# Mutating a minibinder against an isochorismatase-like protein

Target sequence: MKALLVIDMQENYLGKKAKSHYDAEGLIQNINRRIAECQENKELIIYIVNRFFYQRKAFRPQLAEGLTAASELLFEKQHADCFSNPDLVRFLEENSVDEVEVVGIDGQFCVGMSALGAVKHGLTAFYNSDCVGIKNKAGFQKMKDRLEKAKVVFI

Starting binder sequence: MFEEKHFEFLKKLFLDHFNADEEDMKITFKSSEDGKQVIFTVLDEDAYLYIIFIAENGLDDLGFDDYEESDNSVTLKQSKGKDNSKIDEIMED

Modelled complex:
Amino acid sequence: MKALLVIDMQENYLGKKAKSHYDAEGLIQNINRRIAECQENKELIIYIVNRFFYQRKAFRPQLAEGLTAASELLFEKQHADCFSNPDLVRFLEENSVDEVEVVGIDGQFCVGMSALGAVKHGLTAFYNSDCVGIKNKAGFQKMKDRLEKAKVVFI
Amino acid sequence: MFEEKHFEFLKKLFLDHFNADEEDMKITFKSSEDGKQVIFTVLDEDAYLYIIFIAENGLDDLGFDDYEESDNSVTLKQSKGKDNSKIDEIMED
Repeated sequence: MKALLVIDMQENYLGKKAKSHYDAEGLIQNINRRIAECQENKELIIYIVNRFFYQRKAFRPQLAEGLTAASELLFEKQHADCFSNPDLVRFLEENSVDEVEVVGIDGQFCVGMSALGAVKHGLTAFYNSDCVGIKNKAGFQKMKDRLEKAKVVFI
Repeated sequence: MFEEKHFEFLKKLFLDHFNADEEDMKITFKSSEDGKQVIFTVLDEDAYLYIIFIAENGLDDLGFDDYEESDNSVTLKQSKGKDNSKIDEIMED
């Protein structure tokens, strides 16, 4: 079974009030196309949201406006690697997931770290470059080298 | 204004979250005419990357208004006149 992990595509990072510098509209369009393909193939679609450990407990990260909400599968994380959430790990095991594809933001940080986390958990990890936002492309090179060494498959 | 109590609180908060001791994550405080700085020197690359992510996407919620990085260090900066209401809220939680 394959799962699409849609990482940190949050309104507070990508919306009009956000201080980030992503091409949010283009990124969301690419990810929505990929979500539609995964739906057609009956693959799992899982949303990951980040809530910093110092943010108020009442804070509820919202998915970015315009992002397709194709499932109710949503997991929070407070570390870069989404596999730090044991509920996600258990869910993937219970559903016999052996392949994951990572999309979202940021390719140098949470997306890259989650792809590495997938490999550490014995999964085949796909890194979909057209669906990953990277603020500092020069800074990404070191993470890219790590991903290649870990045999993450760029697509 | 950012004070020693805010620094000691933030130091404990980060060390606890990353399950780190002071050798793994060295956190220091500097005060100058330009403002106040909290400097993270982090041995673990994965923790370092997440602190950069925090600095880029969650800095204001900690009560800082700028950051810079060098080699294996991240400096969070609070300019003069920045209020501490955000960090005071965190400390009360």

The target was an isochorismatase-like domain-containing protein from Lachnospiraceae. Its site combined aromatic residues (Tyr13, Phe52, Phe53, Tyr54 and Phe109), a loop from Gln78 to Ala80, and a basic patch at Lys142 and Arg146. The 93-residue binder met it mainly through helix 2, with helices 1 and 3 alongside.

All structures and binding effects here, however plausible, were computed and not measured. Each step mutated the best design so far, called the template.

## Step 1: D46F + L62N

When D46F + L62N was introduced into the starting design, predicted binding was greatly weakened. In binder helix 2, Phe46 still touched target Met113 but could not reproduce the aspartate's salt bridge to target Arg146. Asn62 set a polar amide against target Tyr54 where leucine had been. Either change could have been costly.

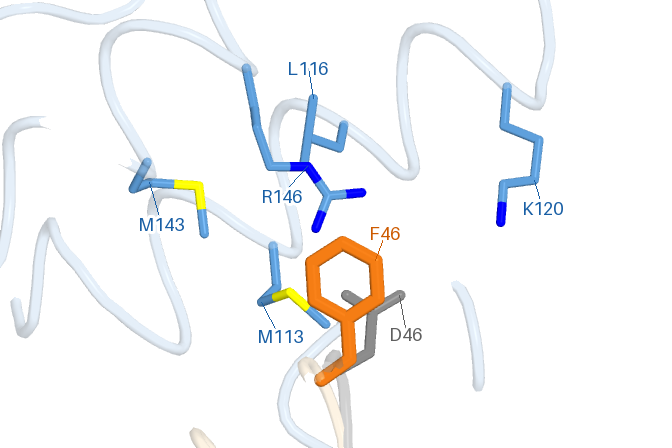
D46F near target Met113 and Arg146, with the old side chain gray, the new one orange and target residues blue. Throughout, dashed lines are the polar contacts of just the one model drawn; only those that persist from model to model count as bonds in the text.

## Step 2: L62D + D93N

Consider L62D + D93N. It badly hurt predicted binding, and no reliable bound arrangement emerged. Binder Asp93 had only grazed target Arg56 and Lys57, whereas Leu62 had rested against target Tyr54. Placing a charge at that hydrophobic contact was the likelier problem.

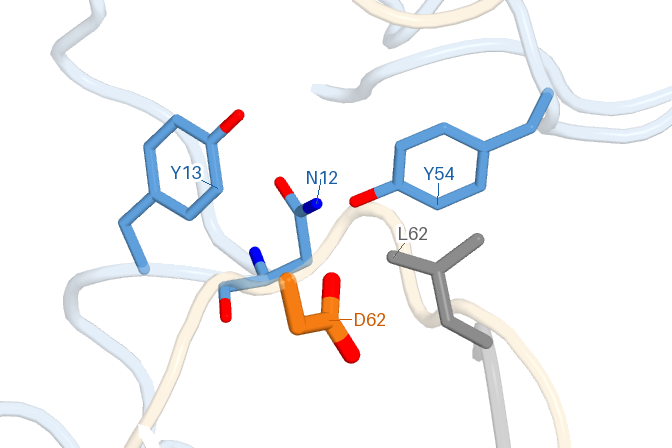
L62D near target Tyr13 and Tyr54, with the variant laid onto the earlier pose.

## Step 3: L13F + D46I + Y50W + I90Y

L13F + D46I + Y50W + I90Y was predicted to be strongly unfavorable, leaving the binder's placement uncertain. Binder Tyr50 had fitted among target Phe52, His79 and Ala80, hydrogen bonding to target Asn50 and the Gln78 backbone. Tryptophan is bulkier and lacks tyrosine's hydroxyl. Ile46 also removed the charge facing target Arg146, while positions 13 and 90 grew beside target Phe53 and Tyr54, so blame could not be assigned.

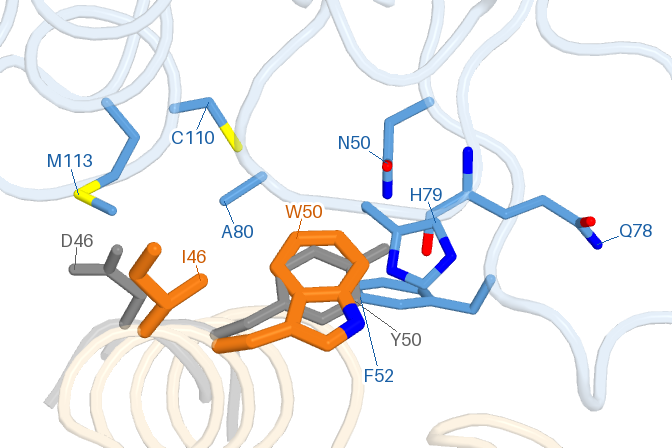
Y50W and D46I with target Asn50, Phe52, Gln78, His79 and Met113.

## Step 4: L13F + L62I

With L13F + L62I in the template, predicted binding weakened. Phe13, in binder helix 1, reached target Tyr54 as well as Phe53, and binder Ile62 still met Tyr54. Binder Ile54 lost touch with target Phe53, but the contacts offered no clear explanation.

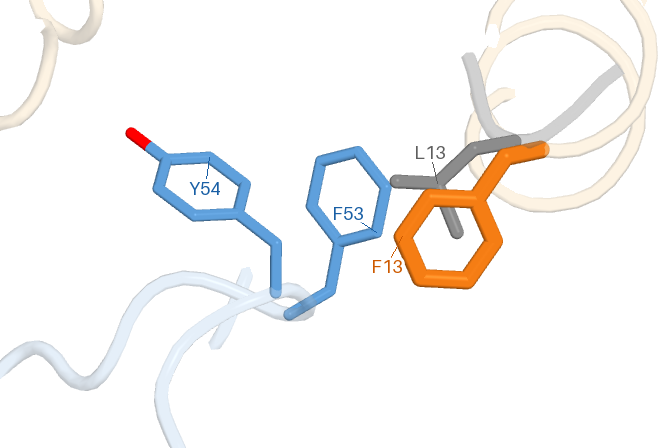
L13F beside target Phe53 and Tyr54.

## Step 5: H17N + F18H + E45L + L49F

Take H17N + F18H + E45L + L49F. It hurt modelled binding severely. Binder Asn17 lost the histidine's contacts with target Gln78 and His79, including a backbone hydrogen bond, and binder His18 no longer held target Phe53. Leu45 gave up salt bridges to target Lys142 and Arg146. Phe49 reached target Met143, apparently too little to compensate.

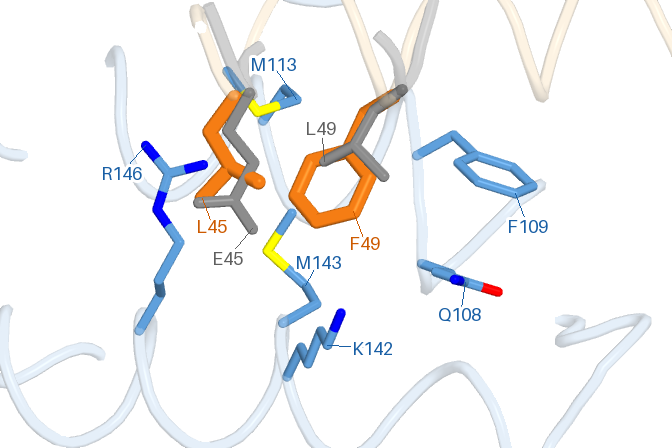
L49F and E45L with target Phe109, Lys142, Met143 and Arg146.

## Step 6: L13Q + I90F

L13Q + I90F was favorable for predicted binding and became the template. In binder helix 3, Ile90 had contacted only target Tyr54, whereas Phe90 lay against both Phe53 and Tyr54. Binder Gln13 merely brushed target Phe53, so the larger aromatic surface at 90 was the more plausible source of the gain. Binder Glu56 also no longer sat close to the like charge of target Asp106.

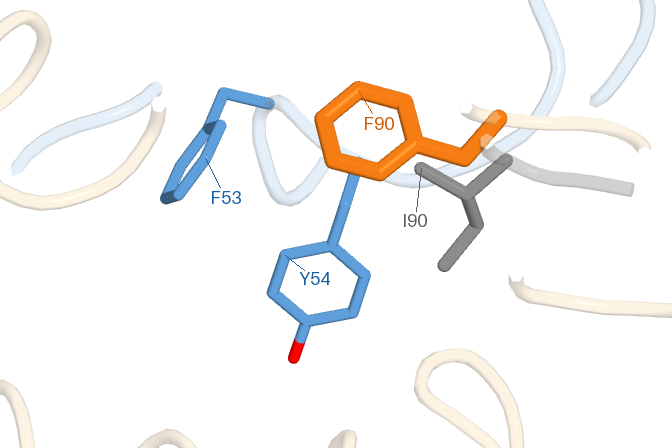
I90F beside target Phe53 and Tyr54.

## Step 7: Q13R + N19K

When Q13R + N19K was introduced, predicted binding was essentially unchanged, and the template was kept. Binder Arg13 skimmed target Phe53 as glutamine had, and loop position 19 made no lasting contact with either side chain. These peripheral positions seemed to tolerate positive charge.

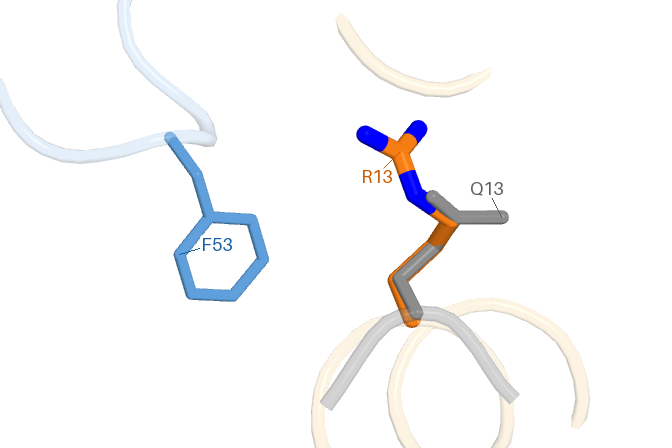
Q13R beside target Phe53.

## Step 8: E45T + I54K + Y67R + F90L

Now consider E45T + I54K + Y67R + F90L. It badly damaged predicted binding, with no dependable model of the complex. Thr45 removed the carboxylate that had paired with target Lys142, and Leu90 removed the ring beside target Phe53 and Tyr54. Lys54 put a charge where isoleucine had nestled against target Phe52 and Tyr54. Binder Tyr67, in a strand, had made no stable target contact.

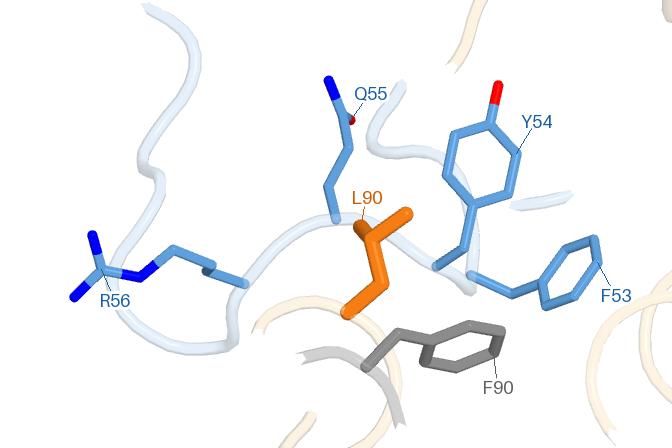
F90L near target Phe53 and Tyr54, with the variant laid onto the earlier pose.

## Step 9: F14S + D61T

F14S + D61T was unfavorable for computed binding. Binder Thr61 stayed against target Tyr54 but lost the aspartate's hydrogen bond to target Gln55. Binder Ser14 offered target Phe53 much less hydrophobic surface than phenylalanine had. Other binder residues moved into contact with that ring while Phe90 left it, suggesting a poorer rearrangement.

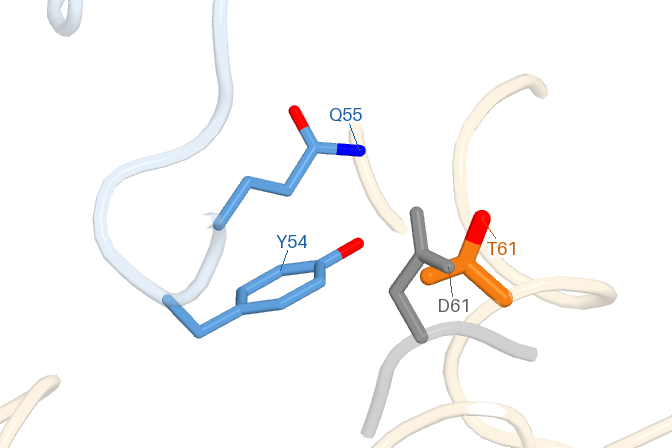
D61T beside target Tyr54 and Gln55.

## Step 10: H17Q + D46E + L49Y + F90M

Introducing H17Q + D46E + L49Y + F90M weakened predicted binding. Binder Gln17 kept the hydrogen bond to the target Gln78 backbone but lost contact with His79. Glu46, though still acidic, did not pair with target Arg146, suggesting that length mattered as well as charge. Met90 no longer reached target Phe53. A new hydrogen bond from binder Tyr49 to target Gln108 did not rescue the set.

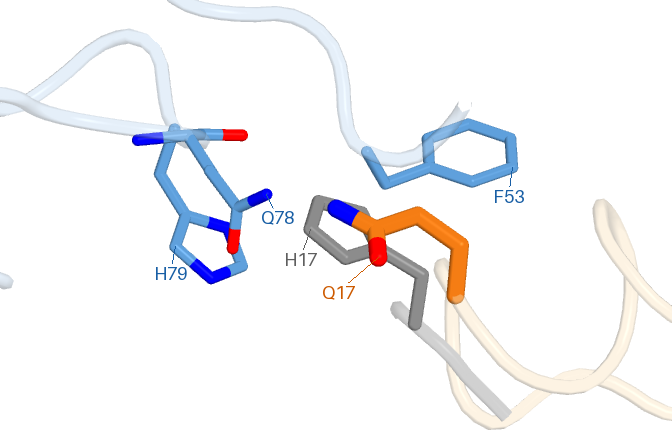
H17Q with target Phe53, Gln78 and His79.

## Step 11: D46V + L49G + F53Y + E89Q

Turn to D46V + L49G + F53Y + E89Q. It hurt predicted binding. Binder Val46 and Gln89 lost salt bridges to target Arg146 and Arg56, respectively. Binder Tyr53 gained a hydrogen bond to target Asp8 but left target Phe109, which Gly49 hardly reached. Those losses probably outweighed the added bond.

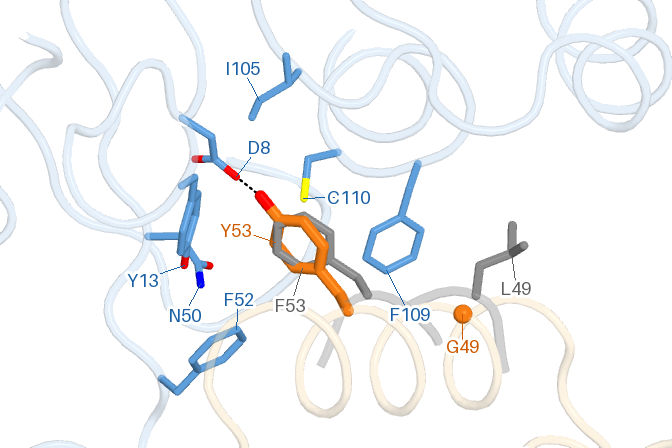
F53Y and L49G with target Asp8, Tyr13, Phe109 and Cys110.

## Step 12: G58P + L62A

G58P + L62A was highly unfavorable in the prediction, which found no trustworthy binding position. The backbone of binder Gly58 had hydrogen bonded to target Tyr54. Proline lacks a backbone NH and tends to bend helices, while alanine at 62 offers little surface to that same tyrosine. Both changes plausibly disturbed this end of helix 2.

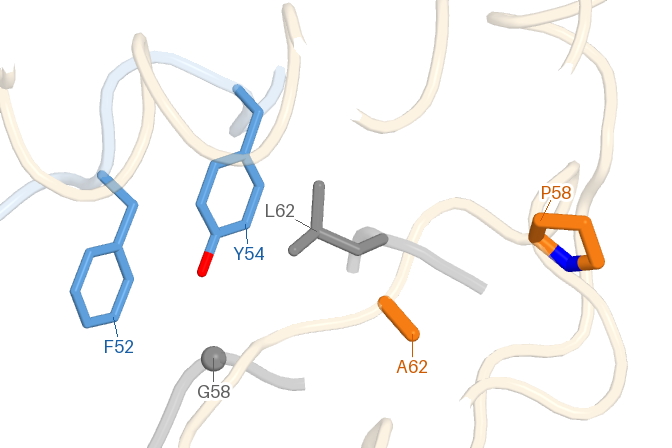
G58P and L62A near target Phe52 and Tyr54, with the variant laid onto the earlier pose.

## Step 13: L49K + Y50M + F53Y + N57S

When L49K + Y50M + F53Y + N57S entered the template, modelled binding weakened. Binder Met50 lost the hydrogen bonds to target Asn50 and Gln78, and Lys49 brought positive charge near target Arg146. Binder Tyr53 again bonded to target Asp8, this time leaving target Tyr13. Ser57 preserved the asparagine's contacts with target Tyr13 and Phe52, making it a less obvious cause.

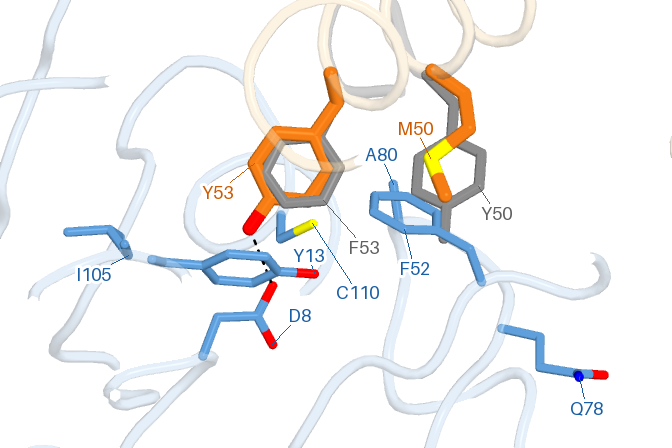
F53Y and Y50M with target Asp8, Tyr13, Phe52 and Gln78.

## Step 14: E45K + D46G

Look at E45K + D46G. It reduced predicted binding. The binder lost its salt bridges to target Lys142 and Arg146, and Gly46 scarcely reached target Met113. Since only this acidic pair changed, the step gave the most direct evidence for its value opposite the basic patch.

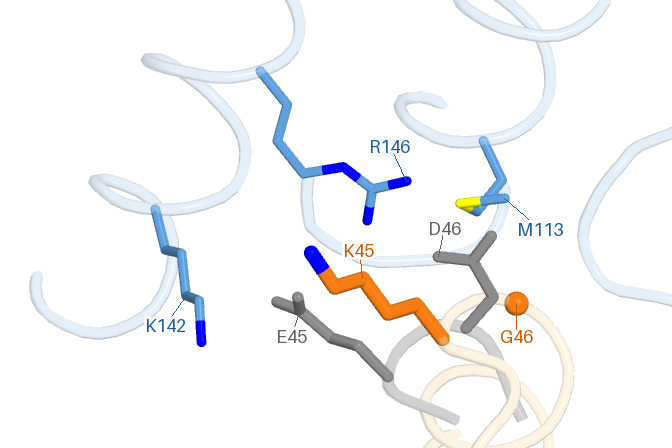
D46G and E45K with target Met113, Lys142 and Arg146.

## Step 15: F14Y + E45Q + L49I + E56R

F14Y + E45Q + L49I + E56R was very unfavorable for predicted binding. Binder Glu56 had formed a salt bridge with target Lys135. Arg56 paired with target Asp106 instead, but sat near the like charge of Lys135, and Gln45 lost the bridge to target Lys142. Binder Tyr14 and Ile49 retained their aromatic partners, so the charge changes were the more evident liabilities.

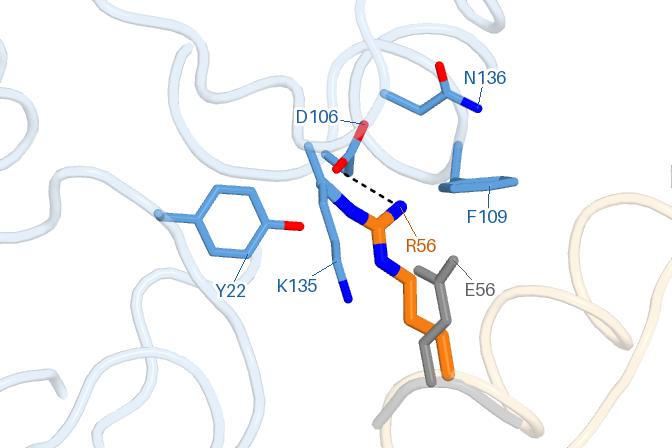
E56R among target Asp106, Phe109 and Lys135.

## Step 16: F2L + Q13R + E56L + E69V

When F2L + Q13R + E56L + E69V was introduced, predicted binding improved, and this became the template. Binder Leu56 gave up the salt bridge but lay against target Phe109 and Lys135, while binder Tyr50 gained contact with target Cys110. An uncharged side chain may suit a spot flanked by both target Asp106 and Lys135. Binder positions 2 and 69 made no persistent target contact and Arg13 remained marginal, so E56L was the likeliest contributor, though it was not isolated.

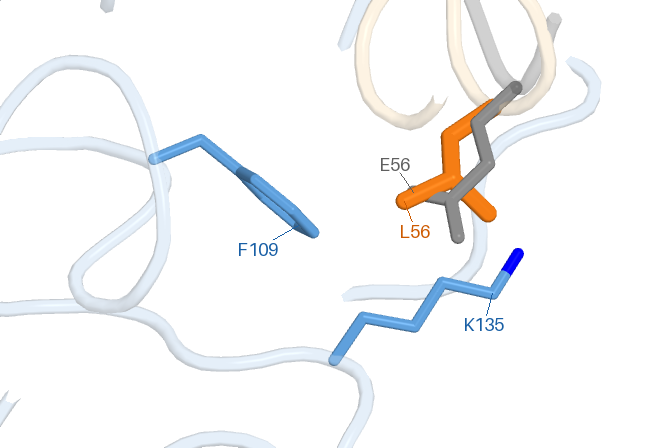
E56L beside target Phe109 and Lys135.

## Step 17: K82Y + N84T

Consider K82Y + N84T. It sharply reduced predicted binding. Neither binder loop position held a target contact before or after, although binder Tyr50 lost touch with target Cys110. The contacts did not explain so large a drop.

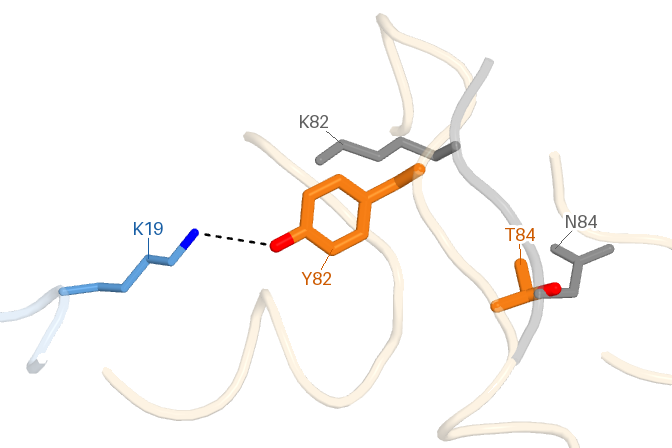
K82Y and N84T, shown with target Lys19.

## Step 18: R13K + D46N + I52R + G58R

R13K + D46N + I52R + G58R was predicted to be strongly unfavorable. Binder Asn46 lost the salt bridge to target Arg146, and Arg58 lost the backbone hydrogen bond to target Tyr54. Arg52 put a charged side chain where isoleucine had met target Phe109, while Lys13 remained peripheral. The added positive charge may also have suited this lysine- and arginine-rich site poorly.

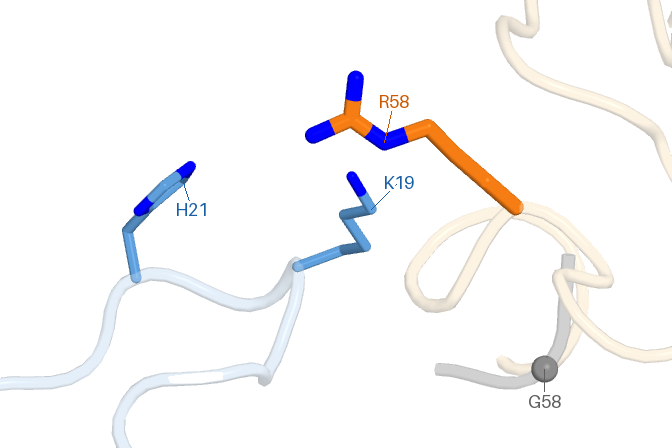
G58R near target Lys19 and His21, with the old binder laid onto the new pose.

## The resulting design

The best design came from step 16 and differed from the start by F2L + L13R + E56L + E69V + I90F. It was predicted to bind better than the starting design, with a confidently modelled interface.

Final binder sequence: MLEEKHFEFLKKRFLDHFNADEEDMKITFKSSEDGKQVIFTVLDEDAYLYIIFIALNGLDDLGFDDYEVSDNSVTLKQSKGKDNSKIDEFMED

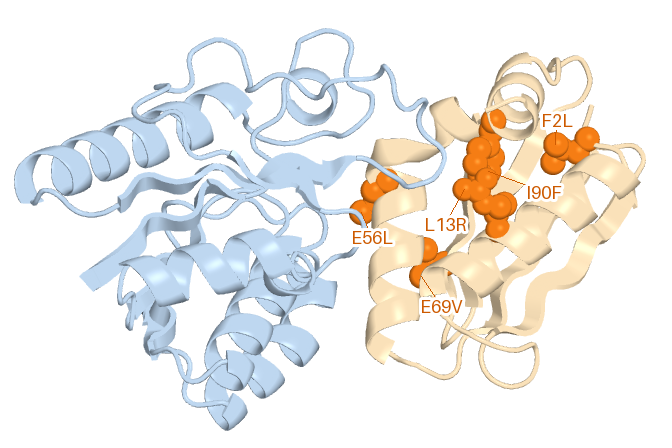
The final complex, with the target pale blue, the binder pale orange and side chains that differ from the start as orange spheres.

## What the predictions favor

Because mutations always came in groups, these preferences are inferences. Along binder helix 2, the predictions favored acidic Glu45 and Asp46 opposite target Lys142 and Arg146, and Tyr50 hydrogen bonding to target Asn50 and Gln78. They favored hydrophobic Leu49, Ile52, Phe53 and Leu56 on the binder around target Phe109. Target Tyr54 was best served by binder Ile54, Gly58 and Leu62, with binder Asp61 bonding to neighboring target Gln55.

From the flanking helices, the models favored binder Phe14 and Phe90 against target Phe53, and His17 reaching the target's Gln78 loop. Binder position 13 accepted long polar side chains.

The changes to avoid were removing the acidic pair, putting charges on the hydrophobic contacts, and replacing Gly58. Even conservative swaps and mutations away from the interface appeared in poorer designs, and a new hydrogen bond did not raise predicted binding when established contacts were lost with it.